Target, a PH domain-containing protein from Tissierellia bacterium (possibly a single domain of it): MAKFIRDFKGNFNEVIEFSKNVILDSSMSSSLEDEVFYNVNNVKIGVMVFERYSITGGNRLSLTLTVVGFEDEIEITAITSGGSQGIFFKINTIGEEEFLTEYAKKLVKYIEN

Starting minibinder, 63 residues: MPRRFSARFLRAYIALFPAVDSPRIRQALVQTVRARAERYELTPEERRLVEEFERAVRAAERS

The two are predicted to dock like this:
Amino acid sequence: MAKFIRDFKGNFNEVIEFSKNVILDSSMSSSLEDEVFYNVNNVKIGVMVFERYSITGGNRLSLTLTVVGFEDEIEITAITSGGSQGIFFKINTIGEEEFLTEYAKKLVKYIEN
Amino acid sequence: MPRRFSARFLRAYIALFPAVDSPRIRQALVQTVRARAERYELTPEERRLVEEFERAVRAAERS
Repeated sequence: MAKFIRDFKGNFNEVIEFSKNVILDSSMSSSLEDEVFYNVNNVKIGVMVFERYSITGGNRLSLTLTVVGFEDEIEITAITSGGSQGIFFKINTIGEEEFLTEYAKKLVKYIEN
Repeated sequence: MPRRFSARFLRAYIALFPAVDSPRIRQALVQTVRARAERYELTPEERRLVEEFERAVRAAERS
């Protein structure tokens, strides 16, 4: 399980659309498996679950993205995990890190621009 | 630049959690709060709010 945490000033809806585009365009096998949005005490919370197939690991990987916003304050937490068990659990760790790092690099560039 | 776990966002997680029906979304919220709480040195207020969130998780498990 790999984790990426970033807090920044931004627009909630823009960050959601950016994140979906980046993650879904990252692979032909990428898919949005679940998404829900909440508005609680003027805080917006979006939880999205993405999956893609890992050629390296021979399994499906999951990335769960939680975006939380109030005014221009954004908190992002991204967590990846492997879908397969078995004798190659270290290979799953590599694929998890790759999936997460691809998103994290693009998000950092988005924040800096 | 100081990093912190926003008390406003923690209160939102606490208020939201009892209303979440999906086990997958519940797990995502729990993983999120725990990952963020482990990342930072928490103030006393932040620590109290994380504990309040964990109580909401346990209460939902008993329902």

The site is a face of β-strands. The binder's first helix lies on a hydrophobic patch that includes the target's Tyr38, Val40, Val43, Ile45, Val68 and Phe70. Its second helix crosses the target's Thr66 and Thr77 toward the charged Lys3, Asp7 and Glu75. All structures and outcomes here are model predictions, untested by experiment. Every edit is made to the binder, in the working design, meaning the best design so far.

## Candidate 1

With glutamine 31 to histidine and alanine 35 to glutamate, predicted affinity stands level with the working design's, which is retained. His31, like glutamine, only grazes the target's Met1 and Ile79. Glu35 forms a salt bridge with the target's Lys3, but the binder's Glu38 loses its own, so the exchange probably gains nothing.

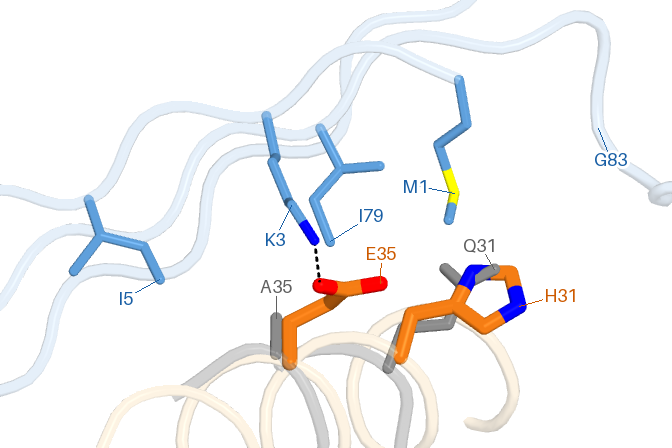
Alanine 35 to glutamate and glutamine 31 to histidine near the target's Met1, Lys3 and Ile79, with old side chains gray, new ones orange and target residues blue. In every panel, a dashed line is a polar contact in that particular model; the text goes by what most predictions agree on, which may be fewer bonds.

## Candidate 2

In a word, the prediction for valine 20 to alanine with alanine 35 to serine is worse. Shortening loop residue 20 removes its packing on the target's Tyr38, a loss that may outweigh the new hydrogen bond from Ser35 to the target's Lys3. Both edits are dropped.

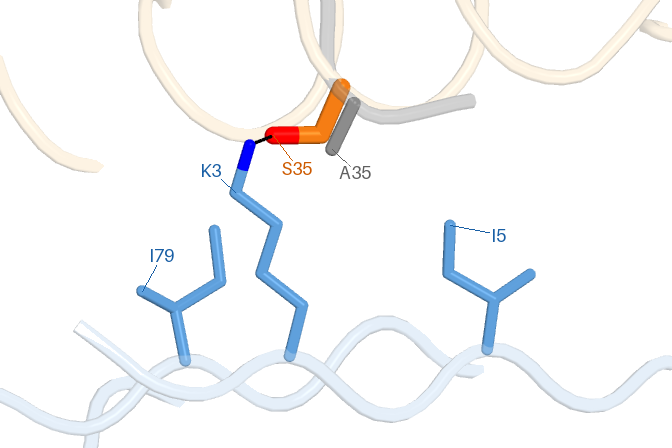
Alanine 35 to serine beside the target's Lys3, Ile5 and Ile79.

## Candidate 3

For serine 22 to threonine with arginine 39 to lysine, the computed verdict is neutral. Loop residue 22 still skims the target's Asp34, and Lys39 rests on the target's Ile5 as arginine does. Neither conservative edit is kept.

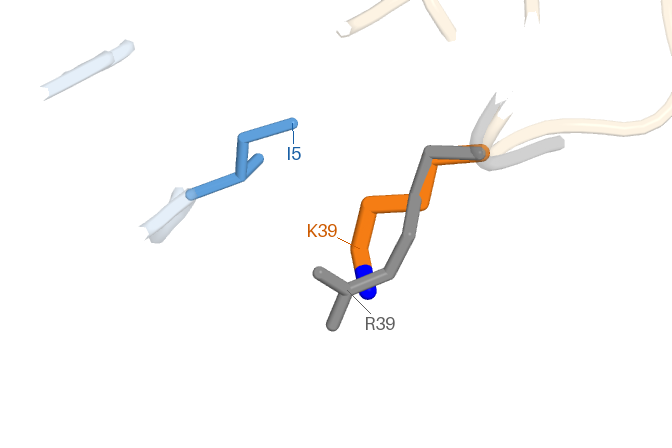
Arginine 39 to lysine beside the target's Ile5.

## Candidate 4

Arginine 4 to alanine, again with serine 22 to threonine, gives a binder predicted to be as tight as the working design, which stays. Arg4 only brushes the target's Asp7 and Glu75, so its charge seems dispensable. Thr22 remains marginal.

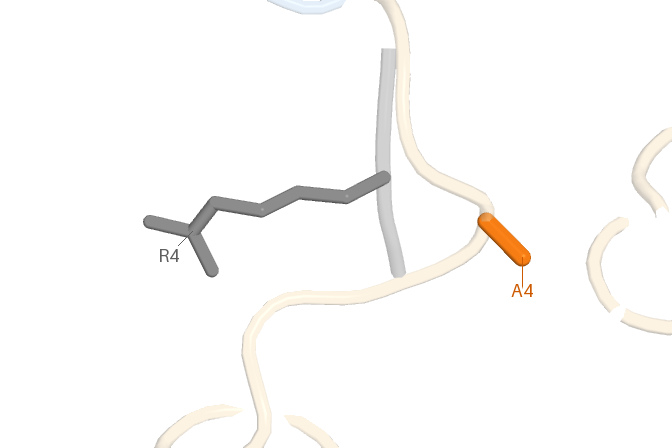
Arginine 4 to alanine, with no target residue close enough to draw.

## Candidate 5

Leucine 16 to methionine with leucine 29 to tyrosine appears detrimental to modelled binding and is discarded. Met16 keeps the target's Tyr38 and Val40 but loses Ile45. The larger Tyr29 packs on the target's Tyr38 and Val47, while the binder's Phe9 and Tyr13 shift their contacts. The added bulk may unsettle the first helix.

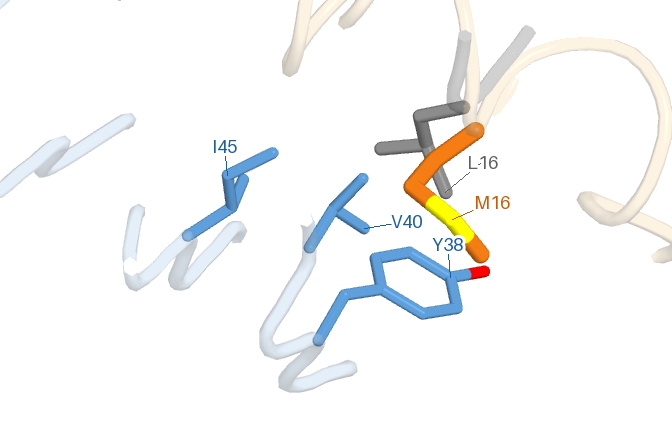
Leucine 16 to methionine among the target's Tyr38, Val40 and Ile45.

## Candidate 6

Serine 6 to leucine with leucine 16 to glutamate brings a predicted decline from the working design, so neither is kept. Residue 6 stays at the fringe of the target's Glu75. Glu16 loses the target's Ile45 and puts a carboxylate against Tyr38 and Val40, where shedding water is probably costly.

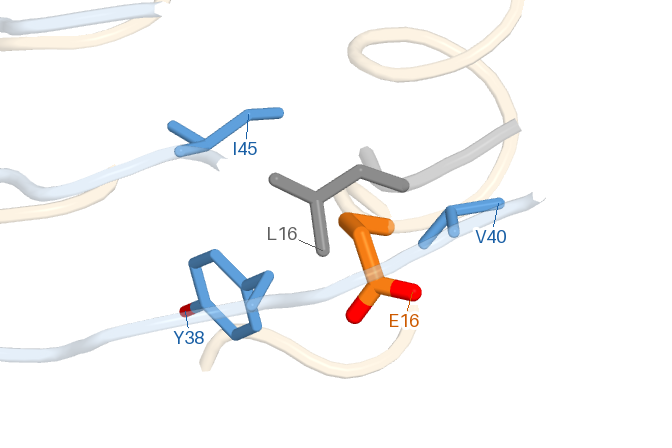
Leucine 16 to glutamate among the target's Tyr38, Val40 and Ile45.

## Candidate 7

After arginine 36 to lysine and tyrosine 40 to arginine, expected affinity is level with that of the working design, which remains. Arg36 engages the target's Ile5, Asp7, Glu75, Ile76 backbone and Thr77, whereas lysine keeps only the Glu75 salt bridge. Residue 40 also loses its hydrogen bond to the target's Asp7. This polar network may be worth little, although small packing gains elsewhere could compensate.

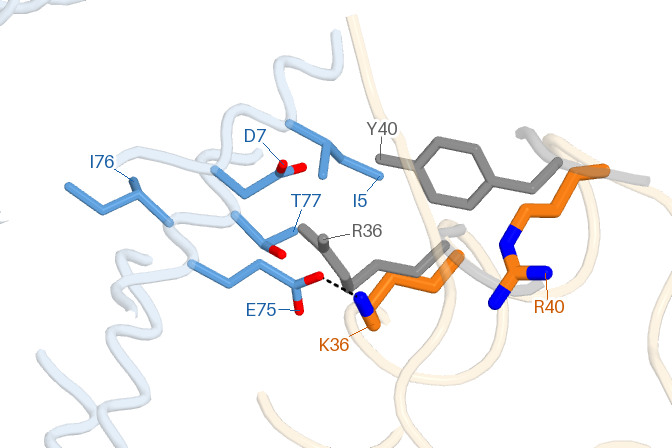
Arginine 36 to lysine and tyrosine 40 to arginine near the target's Asp7, Glu75 and Thr77.

## Candidate 8

Summed up briefly, phenylalanine 9 to histidine with alanine 12 to tyrosine is predicted to be far worse, and is rejected. His9 hydrogen-bonds to the target's Glu75 but gives up Val43, Gly69 and Phe70. Tyr12 adds packing and hydrogen bonds around the target's Val40 and Asn41. A polar ring at 9, crowding at 12, or both could be responsible.

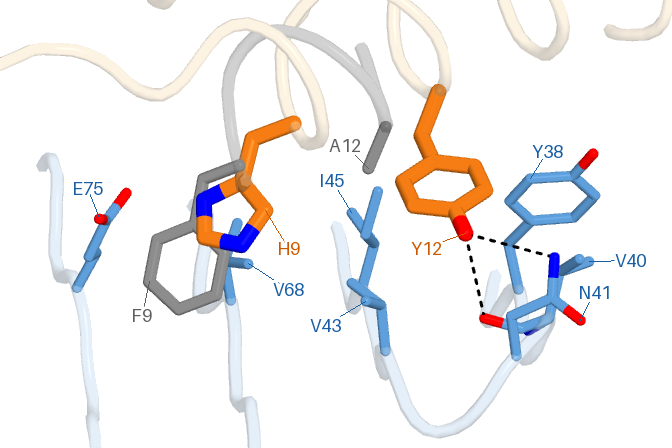
Phenylalanine 9 to histidine and alanine 12 to tyrosine near the target's Val40, Val43, Val68 and Glu75.

## Candidate 9

On glutamine 31 to lysine with threonine 32 to asparagine, the predicted verdict is neutral, and neither is adopted. Lys31 hardly reaches the target's Ile79. Asn32 preserves threonine's hydrogen bond to the target's Thr66 and its packing on Thr66 and Thr77, suggesting that either small polar residue serves.

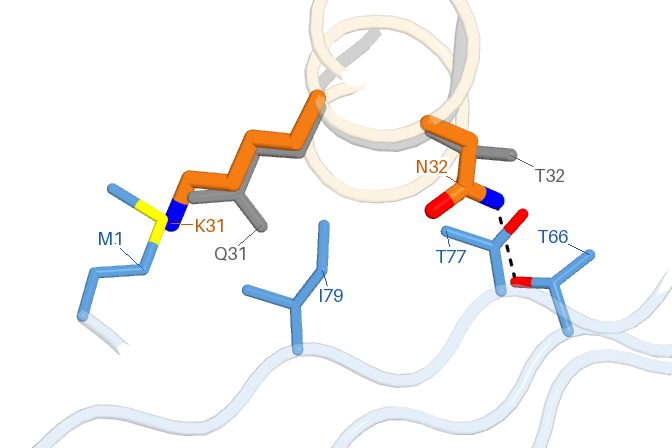
Threonine 32 to asparagine and glutamine 31 to lysine near the target's Thr66, Thr77 and Ile79.

## Candidate 10

Arginine 24 to leucine with glutamine 31 to leucine yields a binder predicted to be tighter, which becomes the working design. Leu24 forfeits a salt bridge to the target's Glu51 and most contact with Val49. Leu31, however, packs on the target's Met1, and the binder's Ala12, Ile25 and Leu29 gain contacts. Nonpolar packing plausibly outweighs the lost ion pair.

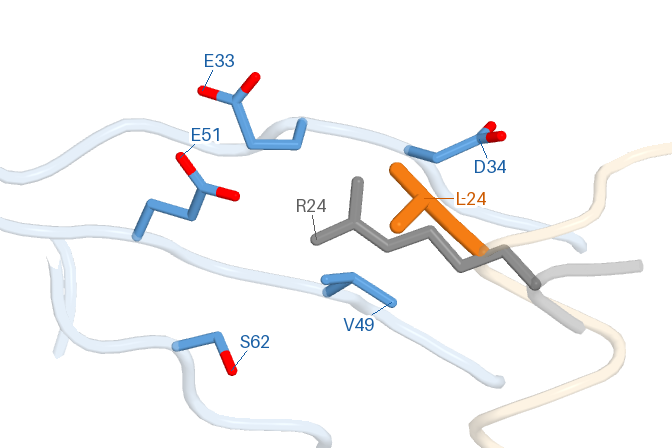
Arginine 24 to leucine near the target's Glu33, Asp34, Val49 and Glu51.

## Candidate 11

Alanine 12 to tryptophan with isoleucine 25 to valine appears strongly detrimental to predicted binding and is discarded. Trp12 trades the target's Ile45 for Phe70, while the binder's Phe9 loses both Val43 and Phe70, as though displaced. The shorter Val25 exchanges the target's Asp34 and Glu35 for Tyr38 and may share the blame.

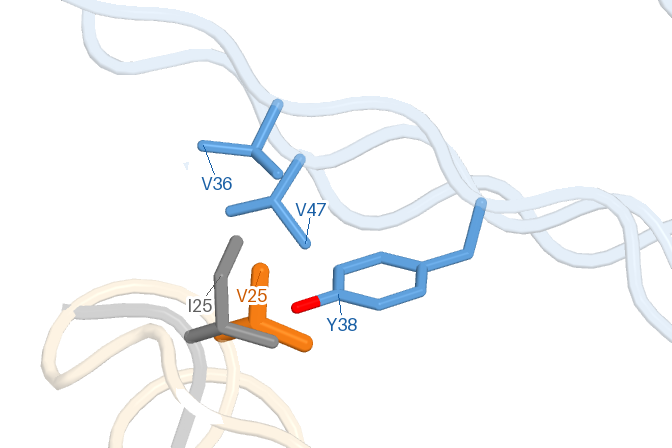
Isoleucine 25 to valine near the target's Val36, Tyr38 and Val47, with the old binder laid onto the new pose.

## Candidate 12

Phenylalanine 9 to tryptophan with arginine 36 to asparagine registers a computed improvement, and both are carried forward. Trp9 covers the same target residues, Val43, Val68, Gly69, Phe70 and Glu75, with a broader ring. Asn36 retains only a hydrogen bond to the target's Thr77. Either fuller coverage or removal of an arginine that is costly to bury could explain the gain.

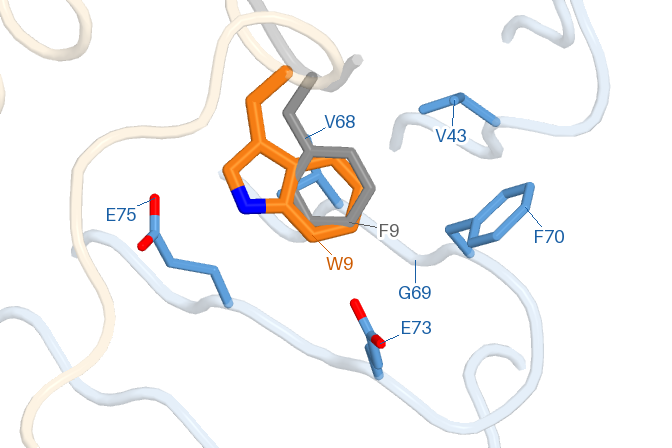
Phenylalanine 9 to tryptophan against the target's Val43, Val68, Phe70 and Glu75.

## Candidate 13

Following leucine 16 to isoleucine and alanine 35 to arginine, predicted affinity falls below that of the working design, which stands. Ile16 keeps the target's Tyr38 and Ile45, and Arg35 adds Ile79, so the contacts do not explain the decline. Isoleucine's lower helix propensity, or a positive charge beside the target's Lys3, might.

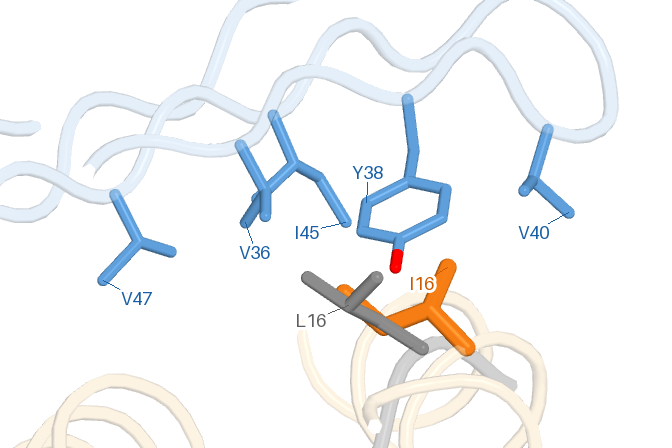
Leucine 16 to isoleucine near the target's Tyr38 and Ile45.

## Candidate 14

The short verdict on alanine 15 to leucine with leucine 31 to glutamine is much worse predicted binding, and neither is kept. Leu15 meets the target's Val40 as alanine does, but neighbouring contacts rearrange, perhaps through crowding. Gln31 surrenders the packing on the target's Met1, consistent with a role for leucine there.

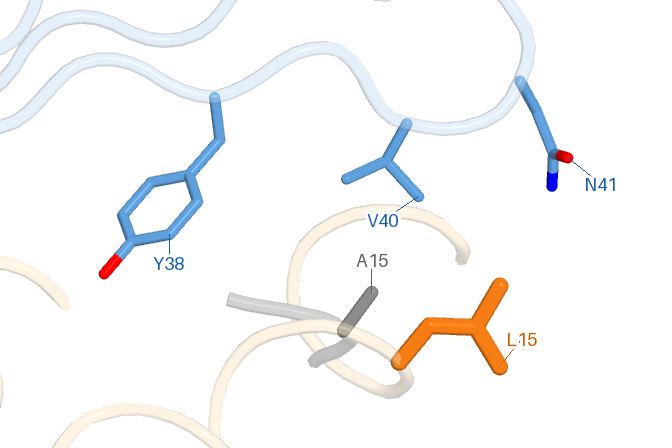
Alanine 15 to leucine near the target's Tyr38, Val40 and Asn41.

## Candidate 15

For serine 22 to tyrosine with glutamate 38 to arginine, the prediction is highly unfavorable, and both are dropped. In the working design, Ser22 hydrogen-bonds to the target's Asp34 and Glu38 pairs with the target's Lys3. The edited binder cannot be placed reliably, so crowding in the loop and charge repulsion remain conjectures.

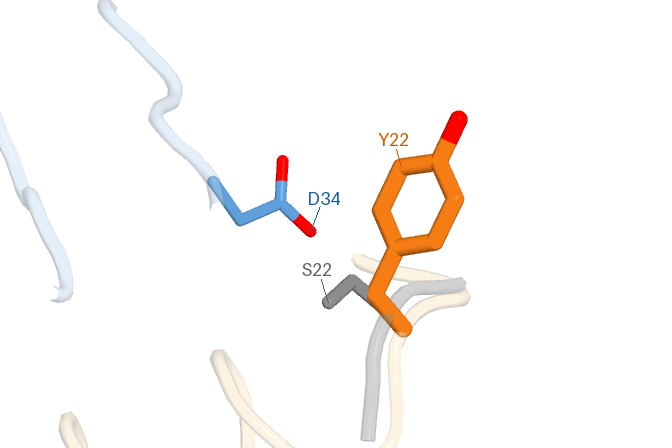
Serine 22 to tyrosine near the target's Asp34.

## Candidate 16

Phenylalanine 5 to asparagine with asparagine 36 to phenylalanine produces a binder expected to be tighter, and it becomes the working design. Asn5 replaces a glancing contact with the target's Glu75 by a hydrogen bond to Glu73. Phe36 loses the bond to the target's Thr77 and only skims Ile5, while the binder's Leu31 gains the target's Ile79. The new bond and packing may both contribute.

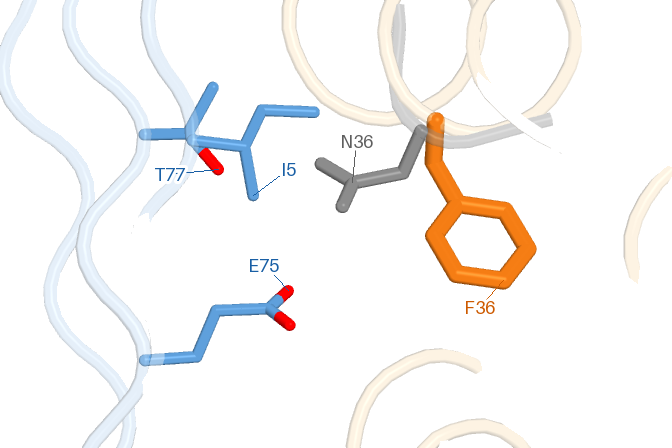
Asparagine 36 to phenylalanine near the target's Ile5, Glu75 and Thr77.

## Candidate 17

Tryptophan 9 to phenylalanine with leucine 16 to phenylalanine appears inconsequential for predicted binding, leaving the working design unchanged. Phe9 loses the target's Glu73 but holds the hydrophobic patch. Phe16 keeps the target's Tyr38 and Ile45 and extends to Val36 and Val47. Both edits may be tolerated, or their effects may cancel.

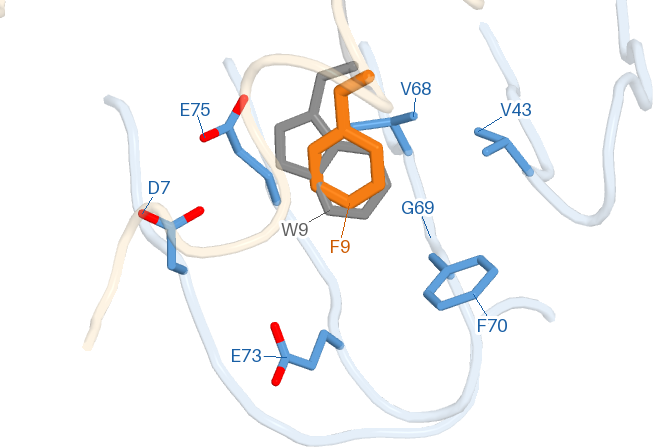
Tryptophan 9 to phenylalanine against the target's Val43, Val68, Phe70 and Glu73.

## The final design

The best design overall is candidate 16: MPRRNSARWLRAYIALFPAVDSPLIRQALVLTVRAFAERYELTPEERRLVEEFERAVRAAERS

It differs from the start by Asn5, Trp9, Leu24, Leu31 and Phe36. Its predicted binding is far better, and its interface is modelled with confidence.

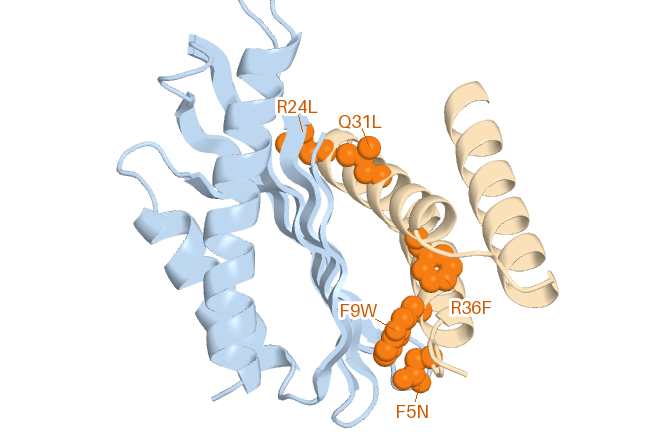
The final complex, with the target pale blue, the binder pale orange and side chains that differ from the start as orange spheres.

Because edits came in pairs, preferences at single positions are inferences. The predictions favor a hydrophobic core: tryptophan or phenylalanine at binder position 9, over the target's Val43, Val68 and Phe70, and leucine or possibly phenylalanine at 16, against Tyr38 and Ile45. Alanines at 12 and 15 appear to let the first helix sit close. The binder's Val20 and Ile25 cover the target's Val36 region, and Leu31 suits Met1 and Ile79.

Around this core, the predictions favor small polar residues at binder positions 5, 22 and 32, facing the target's Glu73, Asp34 and Thr66 respectively, and an acidic residue near its Lys3. Salt bridges from binder positions 24 and 36 seem expendable. They argue against bulk at binder positions 12, 15, 22 and 29, polar side chains at 9 and 16, shorter ones at 20 and 25, and positive charge beside the target's Lys3.